# Nanobody variants against a heptose phosphatase

The target is bacterial D,D-heptose 1,7-bisphosphate phosphatase. Its site consists mostly of loops, with small contributions from helices, and the binder is a nanobody (VHH).

Target sequence: MENQAGFGGLNIMKNEKNKCVFLDRDGVLIKDVSYLKNPDDIFILPGTIDALKYFKINGFLLIIVTNQAGIAKGFFNMDDLAAVNGRLLKIYESVGIAIDDLYFCPHHENGIVEPYNIKCACRKPNTEMIMNGVRKFGIDVGKSFMVGDKDSDIILAKNSGLSSFYVRNSMYEHDESIIPDFYVRDLKEVSQIIANLV

Starting nanobody: QVQLQESGGGLVQPGGSLRLSCAASGFTFSLSEMYWVRQAPEKGLEWVSVITHILGKTYYADSVKGRFTVSRDNAKNTLYLQMNSLKPEDAAQYYCAKDRLGSDGSIKLVRGQGTQVTVSS

The two are predicted to dock like this:
């Protein structure tokens, strides 16, 4: 962020809390292909680029929060994940979208790869990834949203004080007793609903 | 209610073959990632293979790669494990399983009663 006059390069943090759209990666931003390993298999879901531009123009931070249990399961490694996420961020930069941060959880308690085969605080629906973003950016959770396509994303939002958007698709079974604030078909509908809340 | 019923176990000689089946009900099988896991006496639960519901991708433990093949028939709600070139170390109770999100946010492995595979000369 820009320097303030008279402070020798020190950025002065705003008194106002920021608003954020927290985003799952797979099934929200890109097509879910289970344990994505090859950056060439990234498929940007329709309408997502326009929705992300809408969120940025309207003052939302954009933070990706993703479970990546394939690392703990040995299906891909940290270098594979870095390559996929790096390619995705480069694609967004190429169309003028700056993602403010990206958090991932490499853990799964039933995995086989040490040290990732543990129970952790970061795997959704645990709140560590959200809280790291909230603390780093001064996020007002009451003005902020979680967008996901799994029941764990709905529970994460509830545990974090976020309003939830559940992207309803045929790729995962949904427990109807786990109720989001909104059901949507894609991120485009999220942007349309948020536009009507202001 | 999730129900998983394994069958097809038995006694085989080393180098032999078995095909395990798992009849599934009480959930949308075609939307579930499915596992084979096993447990030998006085040992912990060991995962054997997984087949995804998206694209049907398959993954195997190193100890069984090239010998075991997981497959699914979504029309019959059935998971299979073809086991070839069986070794004494493959002797175990075999379970089919799926992940379930627990009310506390934990991932629980839901499994059937299992089917016994015994490998002896």
């Amino acid at each position: 962020m820009e320097n303030q006059a008279g402070f020798g390069g020190l950025n002065i943090m705003k008194n106002e809390k920021n608003k954020c759209v927290f985003l799952d990666r797979d099934g929200v931003l890109i097509k879910d292909v289970s344990y994505l390993k090859n950056p060439d298999d990234i498929f940007i879901l329709p309408g997502t680029i326009d929705a992300l531009k809408y969120f940025k123009i309207n003052g939302f931070l954009l933070i990706i929060v993703t479970n990546q249990a394939g690392i703990a399961k040995g299906f891909f490694n940290m270098d594979d994940l870095a390559a996929v996420n790096g390619r995705l961020l480069k694609i967004y930069e190429s169309v003028g979208i700056a993602i403010d941060d990206l958090y991932f959880c490499p853990h799964h308690e039933n995995g086989i790869v040490e040290p990732y085969n543990i129970k952790c605080a970061c795997r959704k629906p645990n709140t560590e990834m959200i809280m790291n973003g909230v603390r780093k950016f001064g996020i007002d959770v009451g003005k902020s949203f979680m967008v996901g396509d799994k029941d764990s994303d709905i529970i994460l939002a509830k545990n974090s004080g976020l309003s939830s958007f559940y992207v309803r698709n045929s790729m995962y079974e949904h427990d109807e007793s786990i109720i989001p604030d909104f059901y949507v078909r894609d991120l485009k509908e999220v942007s349309q609903i948020i536009a009507n809340l202001v | 209610q999730v129900q998983l019923q394994e069958s097809g176990g038995g006694l085989v000689q080393p180098g032999g073959s078995l095909r395990l089946s798992c009849a599934a009900s009480g959930f949308t099988f075609s939307l579930s990632e499915m596992y084979w896991v096993r447990q030998a006496p006085e040992k912990g639960l060991e995962w054997v293979s997984v087949i995804t519901h998206i694209l049907g991708k398959t993954y195997y433990a190193d100890s069984v790669k090239g010998r075991f093949t997981v497959s699914r028939d979504n029309a019959k709600n059935t998971l299979y494990l073809q086991m070839n070139s069986l070794k004494p170390e493959d002797a175990a109770q075999y379970y089919c399983a799926k992940d379930r999100l627990g009310s506390d946010g934990s991932i629980k492995l839901v499994r059937g009663q299992g089917t016994q595979v015994t490998v002896s000369s």

All structures and outcomes here are computed, not measured. Residues are numbered sequentially along each chain, not by an antibody scheme. Each variant is compared with the working design, the best one so far.

## 1. L101R

What does arginine do in place of leucine at CDR3 position 101?

Prediction: L101R ranks worse, and the start remains the working design. The edit puts a positive charge at a hydrophobic position, but neither design docks reliably, so contacts cannot explain the difference.

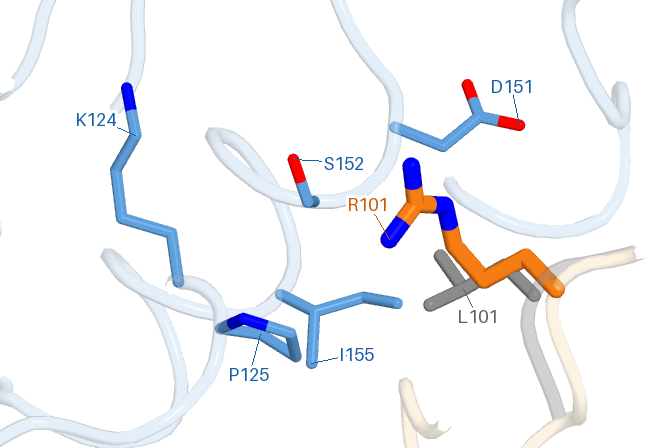
L101R, with the old side chain gray, the new one orange, and target K124, P125, D151, S152 and I155 blue. Here and below, any dashes link polar atoms that lie close in one sampled model; the text counts only contacts that most of the models share.

## 2. S103L

How does leucine compare with the small, polar S103 in CDR3?

Prediction: S103L is favored by the calculation and enters the working design. The nanobody now has a defined placement, yet L103 makes no consistent contact with the target, so the cause is unclear.

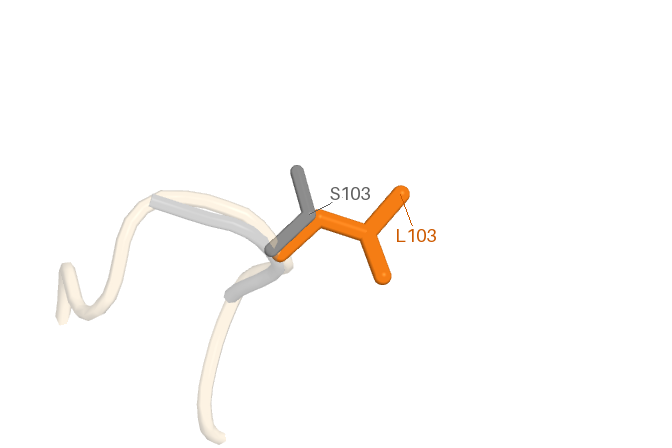
S103L, with no target residue close enough to draw.

## 3. L31V

What follows from shortening L31 in CDR1 to valine?

Prediction: Computed binding goes down sharply with L31V, so leucine stays. L31 rests against target M171 and Y172, whereas the variant cannot be placed reliably. Valine is also hydrophobic, but probably lacks the reach.

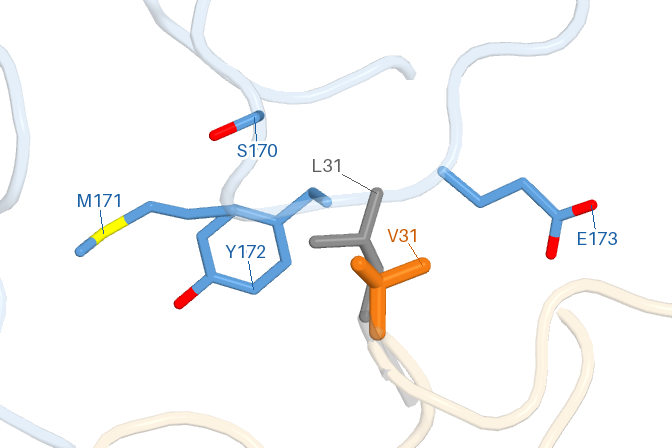
L31V beside target S170, M171, Y172 and E173.

## 4. I54Y

How does tyrosine fare in place of I54 in CDR2?

Prediction: I54Y ranks far worse and is dropped. Isoleucine nestles between two target loops, touching D32 and V33 on one and M171 and Y172 on the other. With tyrosine the docking becomes uncertain, suggesting that the ring does not fit.

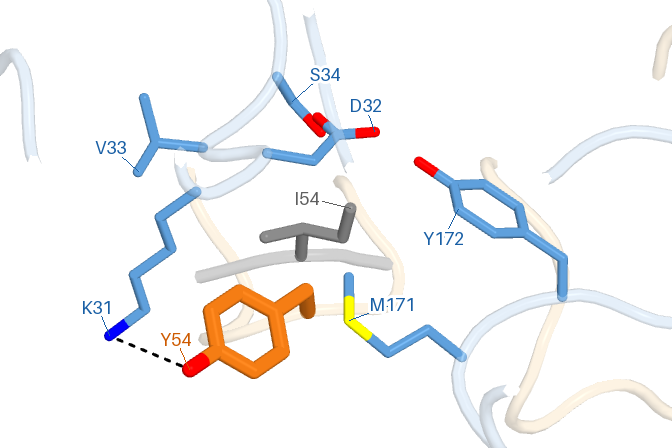
I54Y among target D32, V33, M171 and Y172.

## 5. V50Y

What happens when V50 in CDR2 becomes tyrosine?

Prediction: V50Y is predicted to destabilize the complex greatly, so valine is kept. V50 lies against target F75, and the variant has no dependable placement. Aromatic rings can stack, but there may be no room here for another.

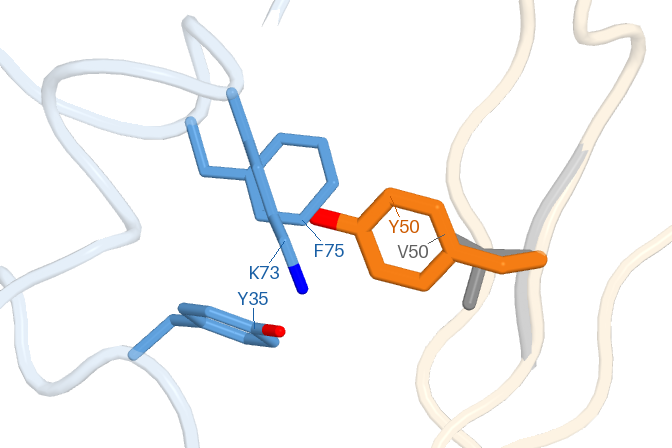
V50Y laid onto the working design's pose, with target Y35, K73 and F75.

## 6. I54F

What does phenylalanine do at binder position 54?

Prediction: The calculation strongly disfavors I54F, and isoleucine stays. Its packing against target D32, V33, M171 and Y172 again gives way to uncertain docking. Phenylalanine lacks tyrosine's hydroxyl, so the bulky, flat ring is the likely shared problem.

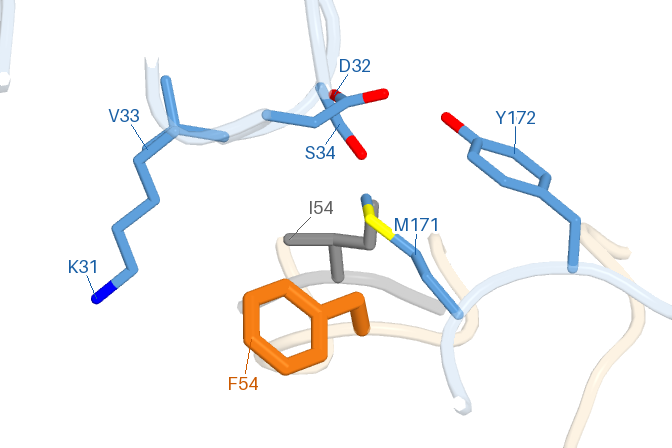
I54F among target D32, V33, M171 and Y172.

## 7. E33Y

How does the complex respond to tyrosine in place of E33 in CDR1?

Prediction: Predicted binding is greatly reduced by E33Y, which is set aside. E33 forms a salt bridge with target K73 and both touches and hydrogen-bonds to target Y35. The variant finds no convincing orientation, perhaps through lost charge, added bulk or both.

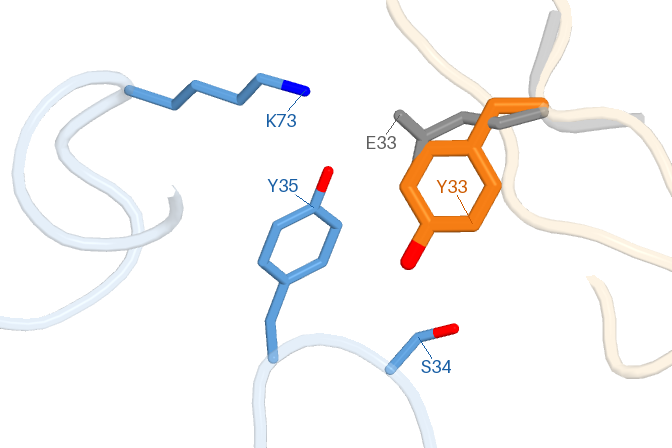
E33Y laid onto the working design's pose, with target S34, Y35 and K73.

## 8. E33V

What about the smaller valine at the same position?

Prediction: E33V also ranks far worse, so glutamate remains. Valine's side chain can neither pair with target K73 nor hydrogen-bond to target Y35, and the placement is again unreliable. Since large and small replacements both lose, the carboxylate probably matters.

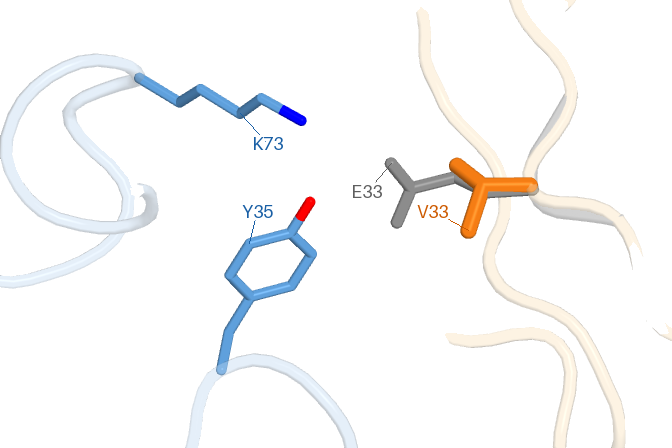
E33V laid onto the working design's pose, with target Y35 and K73.

## 9. I54D

How does a short, acidic aspartate compare with binder I54?

Prediction: Computed binding goes down, and I54D is not kept. Isoleucine's packing across both target loops shrinks to a graze of V33 and S34, although binder H53 gains contact with target M171. Together with the aromatic variants, this suggests a need for a medium-sized hydrophobic side chain.

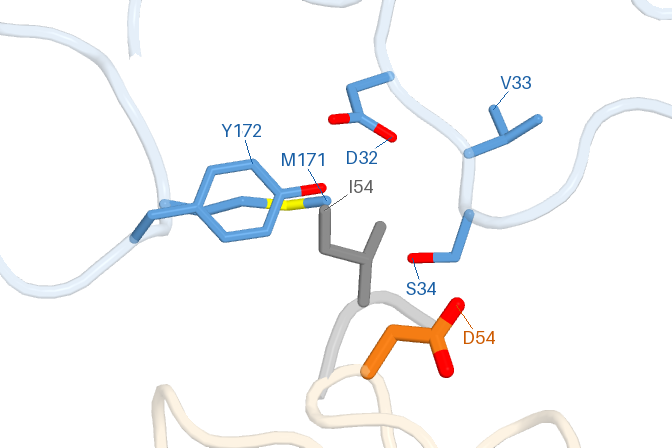
I54D with target D32, V33, S34, M171 and Y172.

## 10. G105D

What is the effect of replacing G105 in CDR3 with aspartate?

Prediction: G105D is strongly disfavored, so glycine stays. G105 only brushes target P125, too slight a contact to explain why the variant loses its defined placement. The loop may need glycine's flexibility or small size.

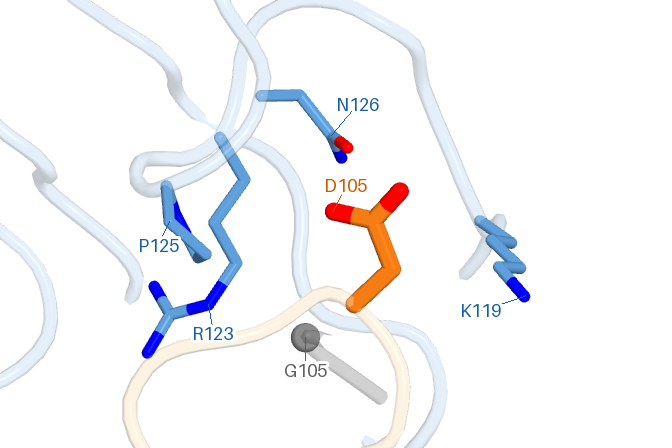
G105D laid onto the working design's pose, with target K119, R123, P125 and N126.

## 11. L101E

What does glutamate do at CDR3 position 101?

Prediction: L101E is predicted to stabilize the complex greatly and joins S103L in the working design. Leucine lay against target D151 and S152, polar partners for a hydrophobic group, while glutamate forms a salt bridge with target R123. Binder D99 also gains a hydrogen bond to target N110, and binder I107 settles against target E109. Charge pairing likely anchors the loop, which would fit the earlier loss with positively charged arginine.

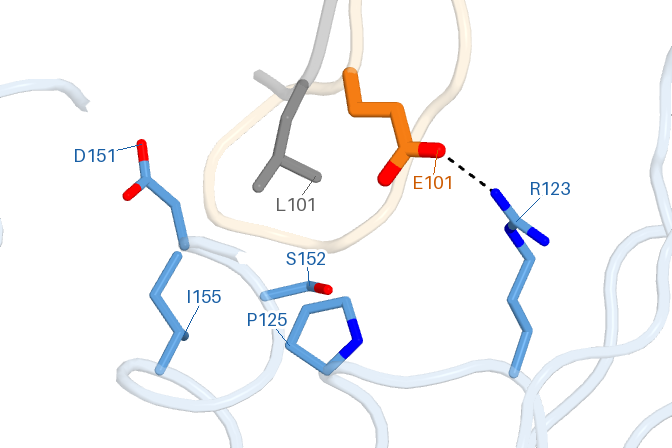
L101E with target R123, P125, D151, S152 and I155.

## 12. Y59K

How does lysine fare in place of Y59 in CDR2?

Prediction: Y59K ranks worse and is dropped. Tyrosine lies against target Y35 and F75. Lysine keeps F75, touches target G74 and hydrogen-bonds to its backbone, but loses Y35. Elsewhere, binder T28 gains a backbone hydrogen bond to target E173, and binder D99 a salt bridge with target K73. These polar gains apparently do not repay the lost aromatic packing.

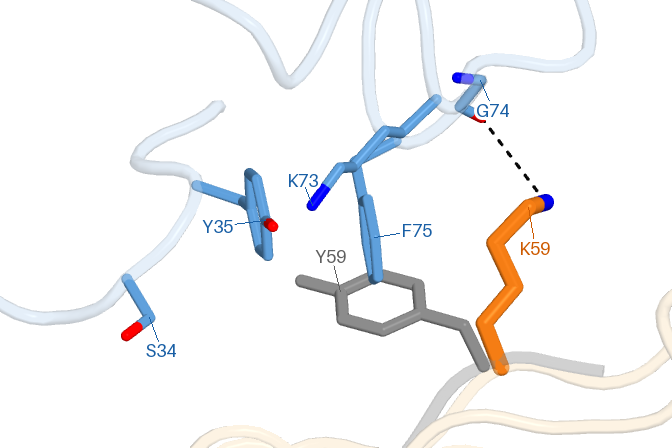
Y59K with target S34, Y35, K73, G74 and F75.

## 13. D104E

What comes of lengthening D104 in CDR3 by one methylene group?

Prediction: With D104E, predicted binding is sharply reduced, so aspartate stays. D104 just grazes target N126, and E104 grazes P125 as well. Binder D99 gains a salt bridge with target K73, while binder L31 loses contact with target Y172. The local contacts do not explain so large a drop, though the distant changes suggest that the nanobody shifts.

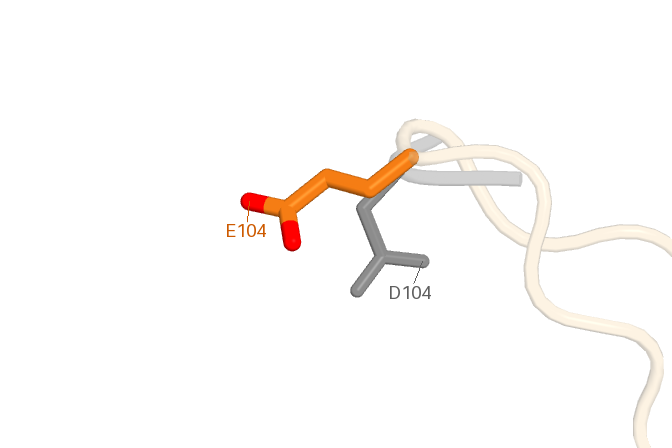
D104E, with no target residue near enough to draw.

## 14. L55E

What happens when L55 in CDR2 becomes glutamate?

Prediction: Computed binding goes up, and L55E is carried forward. Both side chains rest against target V33, so the contacts leave the gain unexplained. The negative charge may suit nearby target K31, although no salt bridge appears.

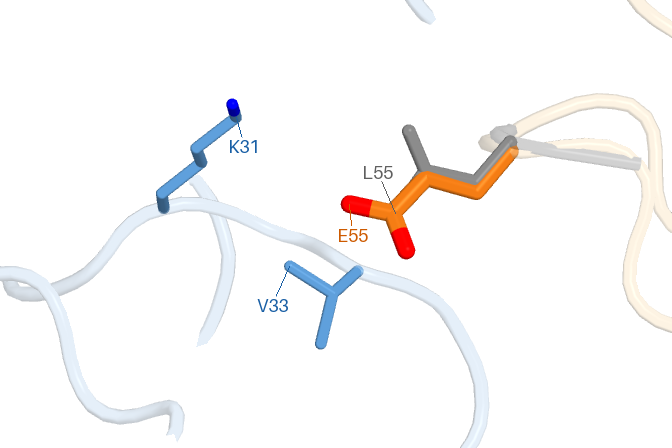
L55E beside target K31 and V33.

## 15. T52A

How does alanine compare with T52 in CDR2?

Prediction: T52A ranks far worse, so threonine is retained. T52 fits against target S34 and Y35, while alanine only skims S34. Trimming the side chain probably leaves a gap against this loop.

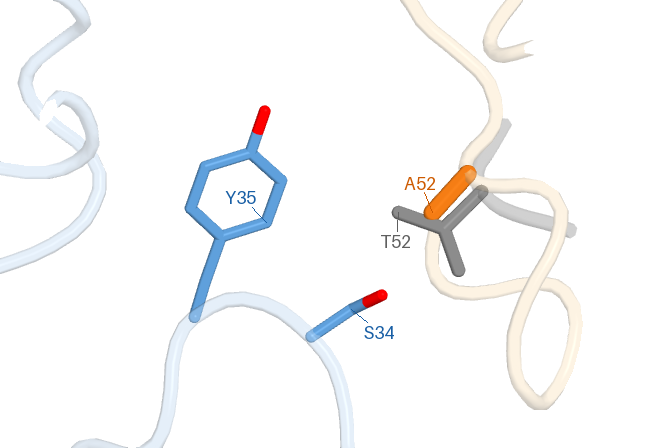
T52A beside target S34 and Y35.

## The resulting design

The best design is S103L+L101E+L55E, which ranks far better than the start and has a confidently predicted interface.

Final sequence: QVQLQESGGGLVQPGGSLRLSCAASGFTFSLSEMYWVRQAPEKGLEWVSVITHIEGKTYYADSVKGRFTVSRDNAKNTLYLQMNSLKPEDAAQYYCAKDREGLDGSIKLVRGQGTQVTVSS

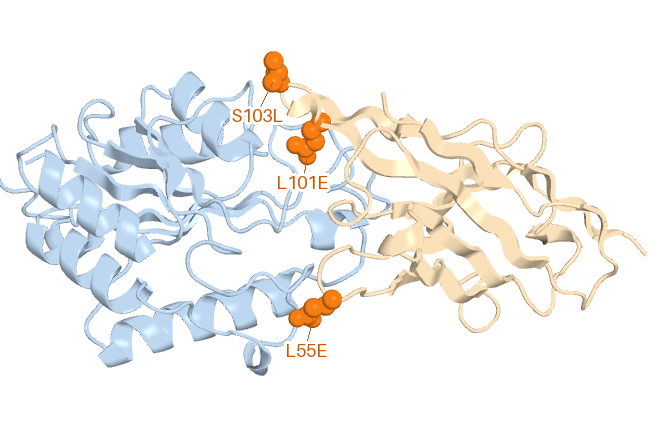
The final complex, with the target pale blue, the binder pale orange and the side chains that differ from the start as orange spheres.

## What this target wants from a binder

The predictions favor acidic side chains opposite the target's positive charges: binder E33 at K73 and binder E101 at R123. They also prefer glutamate to leucine at binder position 55, and leucine to serine at 103, which touches target I155 in the final model.

For packing, they favor closely fitted shapes. Binder L31 and I54 supply medium-sized aliphatic groups against target M171 and Y172. Compact V50 and T52 and aromatic Y59 on the binder together cover target S34, Y35 and F75.

Other modelled contacts are untested by edits. They include binder W47 against target F75 and I112, binder K57 bonding to the backbone of target V33 and S34, and binder D99 and I107 along target H108 to N110.

The predictions disfavor rings at binder positions 50 and 54, aspartate at 54 or 105, shorter side chains at 31 or 52, positive charge at 59 or 101, and loss of the carboxylate at 33. Even conservative edits such as L31V and D104E can carry a large cost in predicted binding.